# Minibinder design against a fungal cytidine deaminase

Target, a fungal cytidine deaminase: MSIPKYTDHNEVTEEEFVKLKGSVIKAKSLAYCPYSKFRVGCTIITESGEFINGANVENASYGAGICAERTAIVKAVSEGQTQFKAIAISGDTKNPITPCGICRQFIREFAPDIPVFMFNEDGEFIKVYLHDLLPLSFGPEDLGVRVSK

Starting binder: DYEEKVITIEFESDDEEEQYEEIVENLREEGVDGFSDELIEFIADDYASGKTSSLSESRELASRYSKKIDGYFFDSFKKNGKSVRVLLVWVRR

Computed backbone of the complex, before any changes:
Amino acid sequence: MSIPKYTDHNEVTEEEFVKLKGSVIKAKSLAYCPYSKFRVGCTIITESGEFINGANVENASYGAGICAERTAIVKAVSEGQTQFKAIAISGDTKNPITPCGICRQFIREFAPDIPVFMFNEDGEFIKVYLHDLLPLSFGPEDLGVRVSK
Amino acid sequence: DYEEKVITIEFESDDEEEQYEEIVENLREEGVDGFSDELIEFIADDYASGKTSSLSESRELASRYSKKIDGYFFDSFKKNGKSVRVLLVWVRR
């Protein structure tokens, strides 16, 4: 394993972390996954301190489905929030769940250095930073654009 | 859809925490239909904080809440050597 992994949550308060952990489990319970039965939830804490939940939404045509991370981000952006401080992901897996490549790029668009808290089914977690999940990634600055509200 | 309630209990001493745990144990012994052990702690907080004047009153009030509860989560942490408990409750409107 070459990617640094952490067990602290210094970017958020203890109370914020408890809420993040509980909220991501709640988000997972709302997943629409009748085909795979594989639930994934995502919770974003914005820089303003708002908690925004998303869950995966499957489709009979699998290419039309959307992951929990993109659901949460689209919801946040649609509500005018583009500045994120932390993101949590929870799935029904023995090991802490990791975001897929599309979701890593989607998160990178807004928050290239965000801490990503990945939970397993038992509520155990690891923290990784997005820049370690998607090194040398392409972003808005490469096209001369700044992310704004 | 639902409302989120956040309840934080900070114990000033081990004696305070012990008294709270005794209230929770008494509620478990009396039974609260449809409640999990974690929700019994929610009721104990109402009683310990003085929102109700008896365990009977707390149990009756909680019975009304239990039909509206859409989920819950709790965890605890240490702050300056003191226990802090946080309970998240999702209540249907």

Every structure here is a prediction, and every statement about binding is inferred from those predictions, with nothing measured.

## The binder's strands

The first mutant carries p.Asp70Glu, in strand 2 of the binder. The starting design is the template, and the model cannot place it reliably on the target, so Asp70 has no known partner. By the model, the mutant is less likely to bind. Glutamate keeps the negative charge and adds one methylene group, but the pose remains uncertain and there are no contacts to explain the drop.

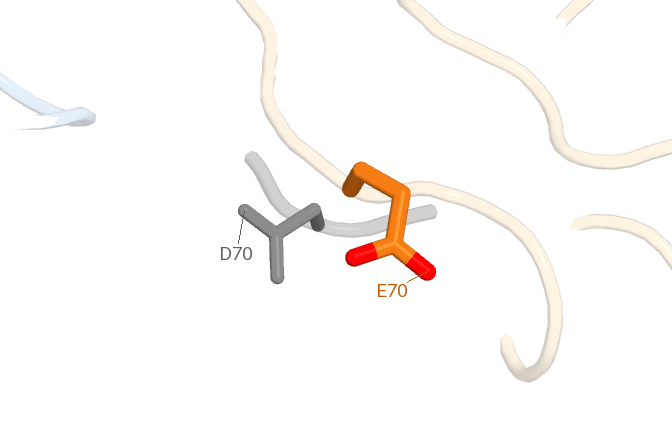
Close-up of p.Asp70Glu with the old side chain in gray and the new one in orange; target residues would be blue, but none is near enough to be drawn. In every panel, a dashed line is a polar contact in that particular model; the text follows the consensus of the predictions, so the two can differ.

The mutation p.Trp90Gly removes a large aromatic side chain from strand 3, where it likewise has no established contact. The model rates this mutant less likely to bind, and again finds no dependable placement. Glycine generally supports a strand poorly, which may contribute. The starting design stays as the template.

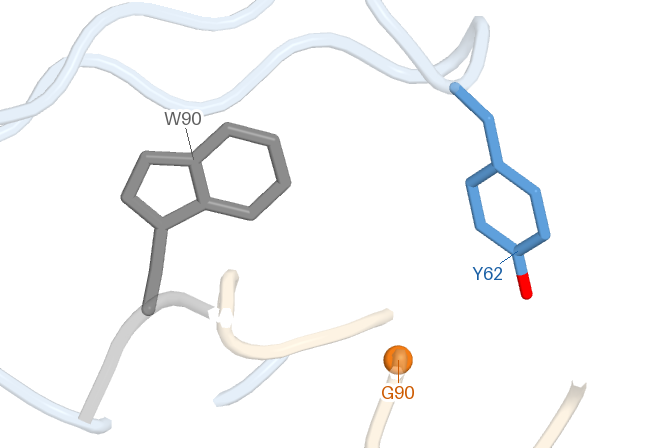
The site of p.Trp90Gly, with the old binder laid onto the new pose and target Tyr62 drawn.

Next, p.Glu4Val in strand 1 comes together with p.Asp70Phe and p.Phe73His in strand 2. None of the original residues has a known partner on the target. The combination is predicted to be less likely to bind and is dropped. It trades two acidic side chains for hydrophobic ones and makes an aromatic position more polar, but with the docking still unresolved, no single change can be blamed.

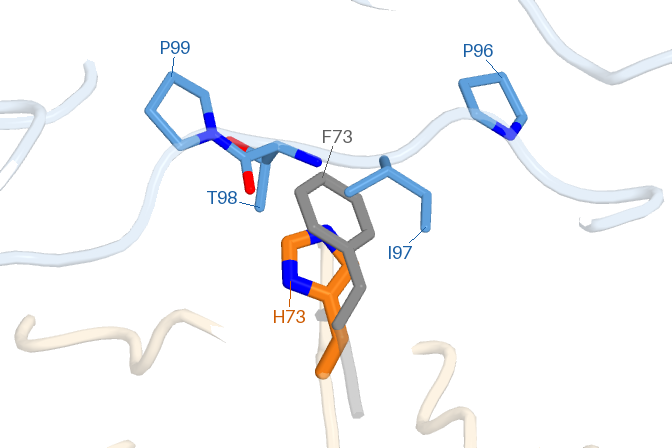
The site of p.Phe73His, with the old binder laid onto the new pose, near target Pro96, Ile97, Thr98 and Pro99.

With p.Gly71Ser, a strand 2 position that has no side chain and no assigned contact receives a small hydroxyl-bearing one. This mutant is more likely to bind, by the model, and becomes the template. The binder now has a credible pose against a helical part of the target, with Ser71 hydrogen-bonded to the target's Lys26. A hydroxyl can accept a hydrogen bond from lysine, and serine is also more at home in a strand than glycine, so both the contact and a steadier sheet may help.

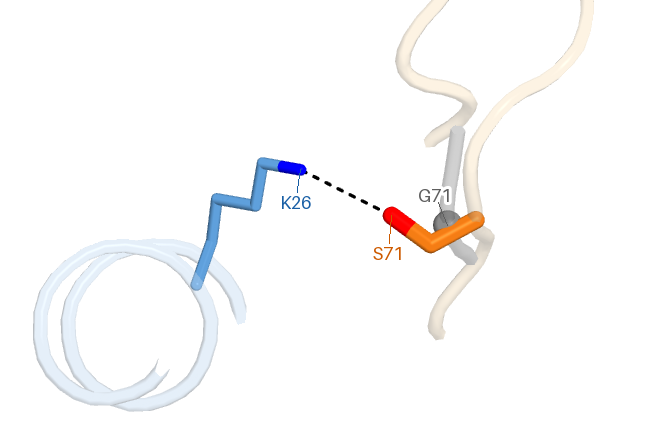
Close-up of p.Gly71Ser beside target Lys26.

## Strand 3 and its neighbors

In the Ser71 template, binder Trp90 lies against the target's Gly22 and Lys26. The mutation p.Trp90Leu replaces it with a smaller, branched hydrophobic residue. The model finds the mutant far less likely to bind, and the pose becomes unreliable. Glycine leaves an open patch on a helix, which a broad, flat ring can cover while also resting against a nearby lysine. Leucine probably cannot span that surface.

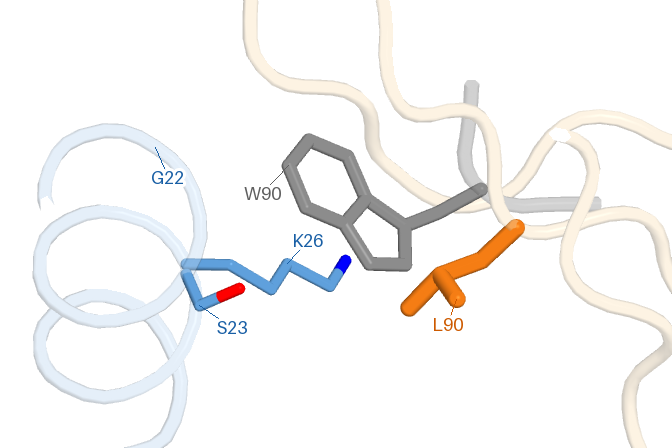
The p.Trp90Leu mutant laid onto the template's pose, with target Gly22, Ser23 and Lys26.

Another mutant, p.Trp90Tyr, keeps an aromatic ring at the position facing the target's Gly22 and Lys26. It too is far less likely to bind in the prediction, and has no trustworthy placement. Aromatic character alone is evidently not enough. Taken with the leucine result, this suggests that the site depends on the size and shape of tryptophan's fused rings.

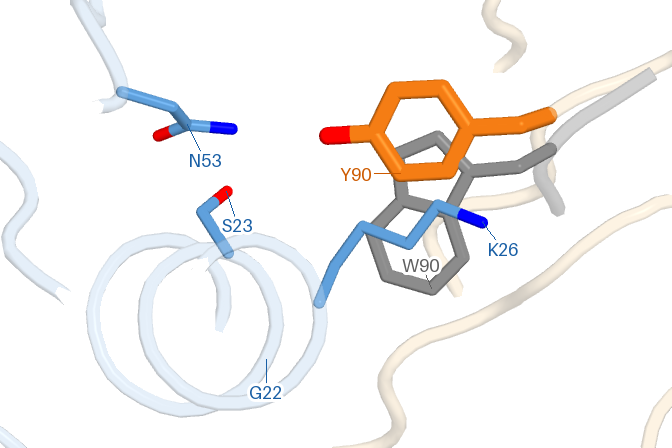
The p.Trp90Tyr mutant laid onto the template's pose, with target Gly22, Ser23, Lys26 and Asn53.

The next mutant combines p.Thr8Glu, p.Val86Ile and p.Trp90Gly. In the template, Thr8 of strand 1 touches and hydrogen-bonds to the target's Glu15, Val86 of strand 3 meets the target's Val18, and Trp90 covers Gly22 and Lys26. By the model, binding becomes far less likely, and no clear pose survives. Losing tryptophan could be sufficient, given the single mutants at that position. Glu8 would also put a negative charge next to Glu15, and Ile86 would add bulk at an existing contact, but neither is tested alone. The Ser71 template is retained.

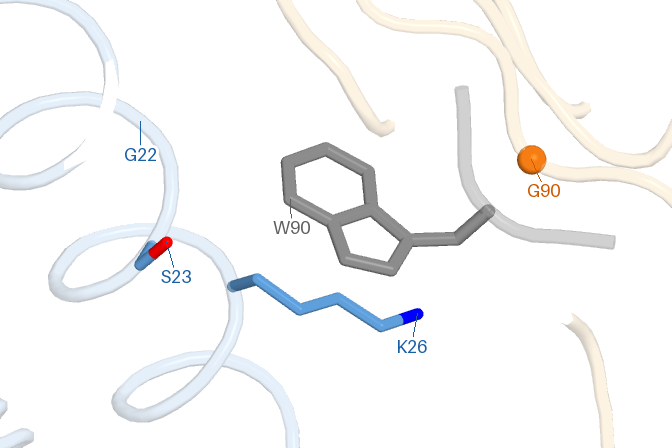
The site of p.Trp90Gly in the triple mutant, laid onto the template's pose, with target Gly22, Ser23 and Lys26.

## Helix 3

The mutation p.Glu57Lys reverses a charge in the binder's helix 3, at a residue with no persistent contact with the target. The model judges the mutant more likely to bind, and it becomes the template, carrying Ser71 and Lys57. Lys57 makes no lasting contact either, but the interface shifts around it. Binder Leu55 now rests on the target's Ile25, while binder Phe73 loses its contact with that residue. Binder Arg59 also comes close to the target's Lys26, an unfavorable pairing of positive charges. The benefit is probably indirect, perhaps a repositioning of helix 3 that brings leucine onto a hydrophobic partner.

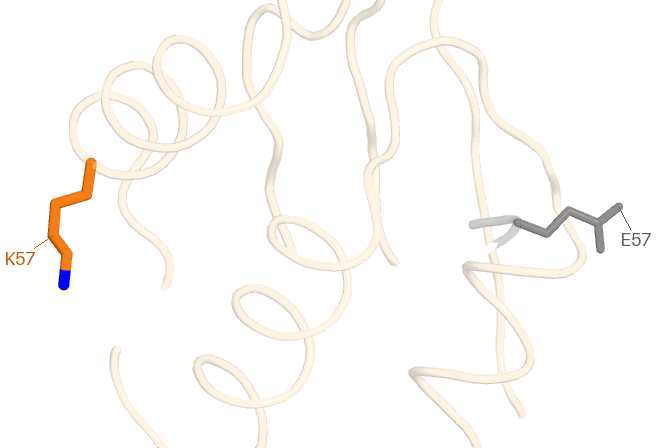
The site of p.Glu57Lys, with the old binder laid onto the new pose and no target residue in drawing range.

One position earlier, p.Ser56Lys puts another lysine in helix 3, again replacing a residue that does not consistently reach the target. This mutant is less likely to bind, according to the model, and is not kept. Lys56 finds no stable partner. Binder Leu55 leaves the target's Ile25, binder Leu88 leaves the target's Gly22, and Arg59 moves away from Lys26. The lost packing plausibly outweighs any relief from separating the like charges.

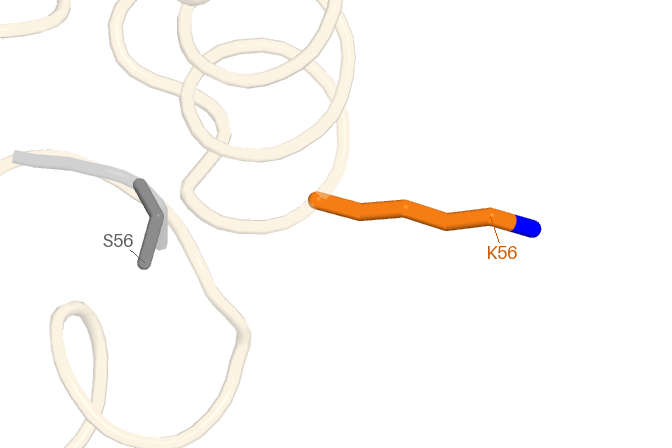
The site of p.Ser56Lys, with the old binder laid onto the new pose and no target residue close enough to show.

## Strands 1 and 2 and the loop at position 11

Binder Tyr2, in strand 1, lies against the target's Lys26 and Leu30. The mutation p.Tyr2Gln exchanges its ring for a flexible polar side chain. The predicted result is a binder far less likely to bind, which the model can no longer dock with confidence. Glutamine can form hydrogen bonds, but it probably offers too little nonpolar surface to leucine and to the hydrocarbon part of lysine.

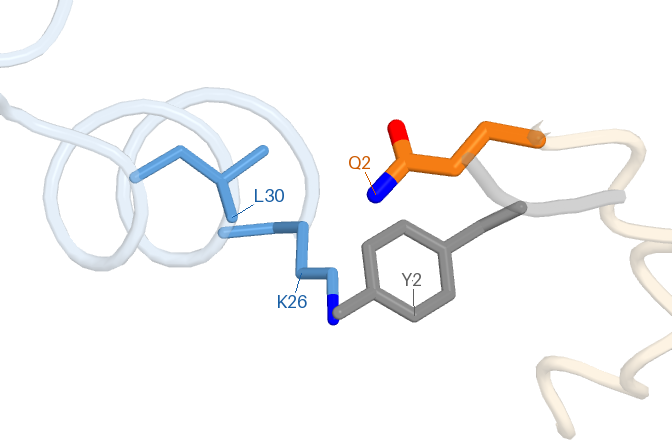
The p.Tyr2Gln mutant laid onto the template's pose, with target Lys26 and Leu30.

In strand 2, p.Phe73Val shortens a side chain that sits on the target's Lys21 and Gly22. By the model, this mutant is far less likely to bind, and its position on the target is uncertain. Valine is hydrophobic and suits a strand, so the likely problem is reach: it cannot extend over the exposed glycine as a phenyl ring does.

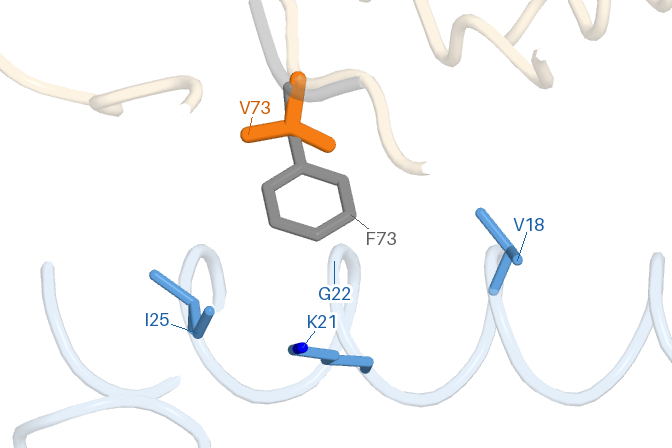
Close-up of p.Phe73Val with target Val18, Lys21, Gly22 and Ile25.

The mutation p.Phe11Leu changes a binder loop residue that has no regular contact with the target. The mutant comes out more likely to bind in the model, so Leu11 joins Ser71 and Lys57 in the template. Leucine also stays clear of the target, and the contacts do not explain the gain.

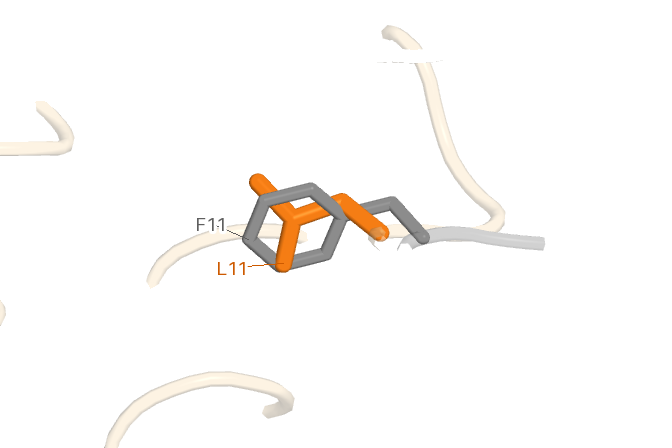
Close-up of p.Phe11Leu, with no target residue near enough to appear.

On this template, p.Phe73His places an imidazole where the phenyl ring meets the target's Lys21 and Gly22. The model makes binding far less likely and gives no reliable pose. Histidine is flat and aromatic, but smaller and more polar than phenylalanine. Together with valine, it suggests that this position needs a side chain that is both large and nonpolar.

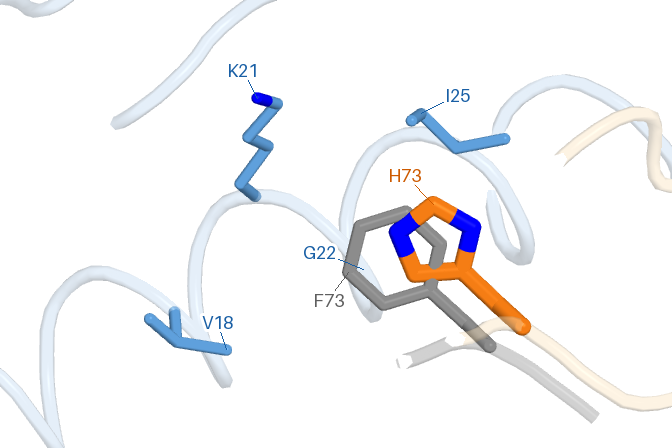
Close-up of p.Phe73His with target Val18, Lys21, Gly22 and Ile25.

The mutation p.Phe73Val is now tried with Leu11 present, where Phe73 still contacts the target's Lys21 and Gly22. Once more the mutant is predicted to be far less likely to bind, and the docking is unresolved. The loop change does not make up for the missing ring, so the template keeps Phe73.

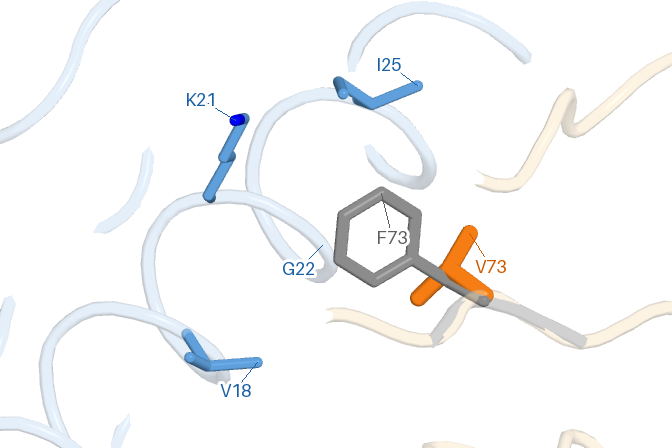
The p.Phe73Val mutant laid onto the template's pose, with target Val18, Lys21, Gly22 and Ile25.

## Helix 3 and strand 3

One mutant brings together p.Arg59Glu and p.Leu61Ile in helix 3 with p.Arg85Phe in strand 3. Binder Arg59 hydrogen-bonds to the target's Ser29 but sits near the similarly charged Lys26. Neither Leu61 nor Arg85 has a sustained contact with the target. This mutant is far more likely to bind, by the model, and becomes the template.

Glu59 only grazes Ser29, and Ile61 and Phe85 form no persistent target contacts. Elsewhere, binder Thr8 regains its packing against the target's Glu15. Removing the repulsion with Lys26 is a plausible reason for the gain, even at the cost of a hydrogen bond. The other two mutations could act through the binder's own fold, however, and no mutant separates their contributions.

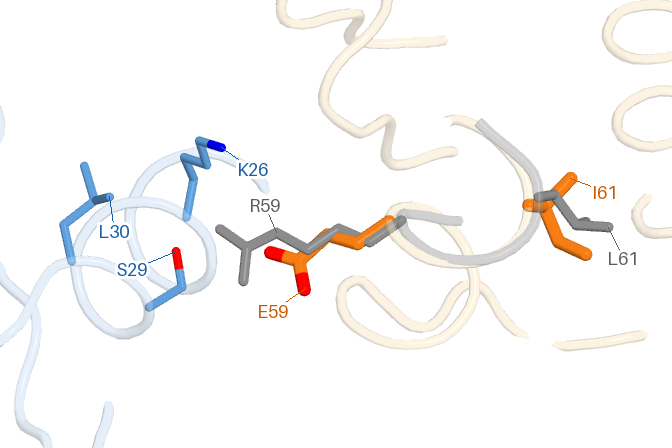
Close-up of p.Arg59Glu and p.Leu61Ile with target Lys26, Ser29 and Leu30.

## The complete interface

The best design overall carries p.Phe11Leu, p.Glu57Lys, p.Arg59Glu, p.Leu61Ile, p.Gly71Ser and p.Arg85Phe. The model places it confidently and rates it far more likely to bind than the starting design.

Final binder: DYEEKVITIELESDDEEEQYEEIVENLREEGVDGFSDELIEFIADDYASGKTSSLSKSEEIASRYSKKIDSYFFDSFKKNGKSVFVLLVWVRR

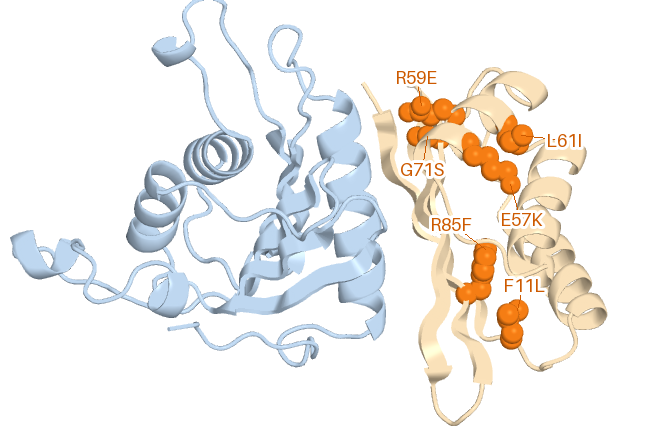
The whole final complex, with the target pale blue, the binder pale orange and the side chains that differ from the start shown as orange spheres.

The predictions favor a binder that lays its sheet along the target's helical surface from Glu14 to Leu30, with large rings around Gly22 and Lys26. Binder Trp90 covers both of these, Phe73 spans the target's Lys21, Gly22 and Ile25, and Tyr2 rests on Lys26. Every replacement tried at these three binder positions in a docked template loses the predicted pose, including the aromatic substitutes at 73 and 90.

Aliphatic side chains fill in around the rings, with binder Val6 on target Lys19, Val86 on Val18, Leu88 on Lys19 and Gly22, and Leu55 on Ile25 and Lys26. Binder Phe77 adds packing against the target's Glu14 and Glu15. These contacts come from the modelled complex and are not tested by single mutations.

Acidic and hydroxyl groups suit the target's charged residues. Its Lys26 forms a salt bridge with binder Asp70 and a hydrogen bond with Ser71, its Lys21 pairs with Asp75, and its Glu15 hydrogen-bonds to Thr8. Of these binder residues, Ser71 has the direct support of a single mutant.

The predictions argue against shrinking the key rings, making them more polar or placing lysine at binder position 56. More tentatively, they favor keeping positive charge away from the target's Lys26 and negative charge away from its Glu15. They also favor Leu11 and Lys57, which lie outside the contact surface and appear to act indirectly.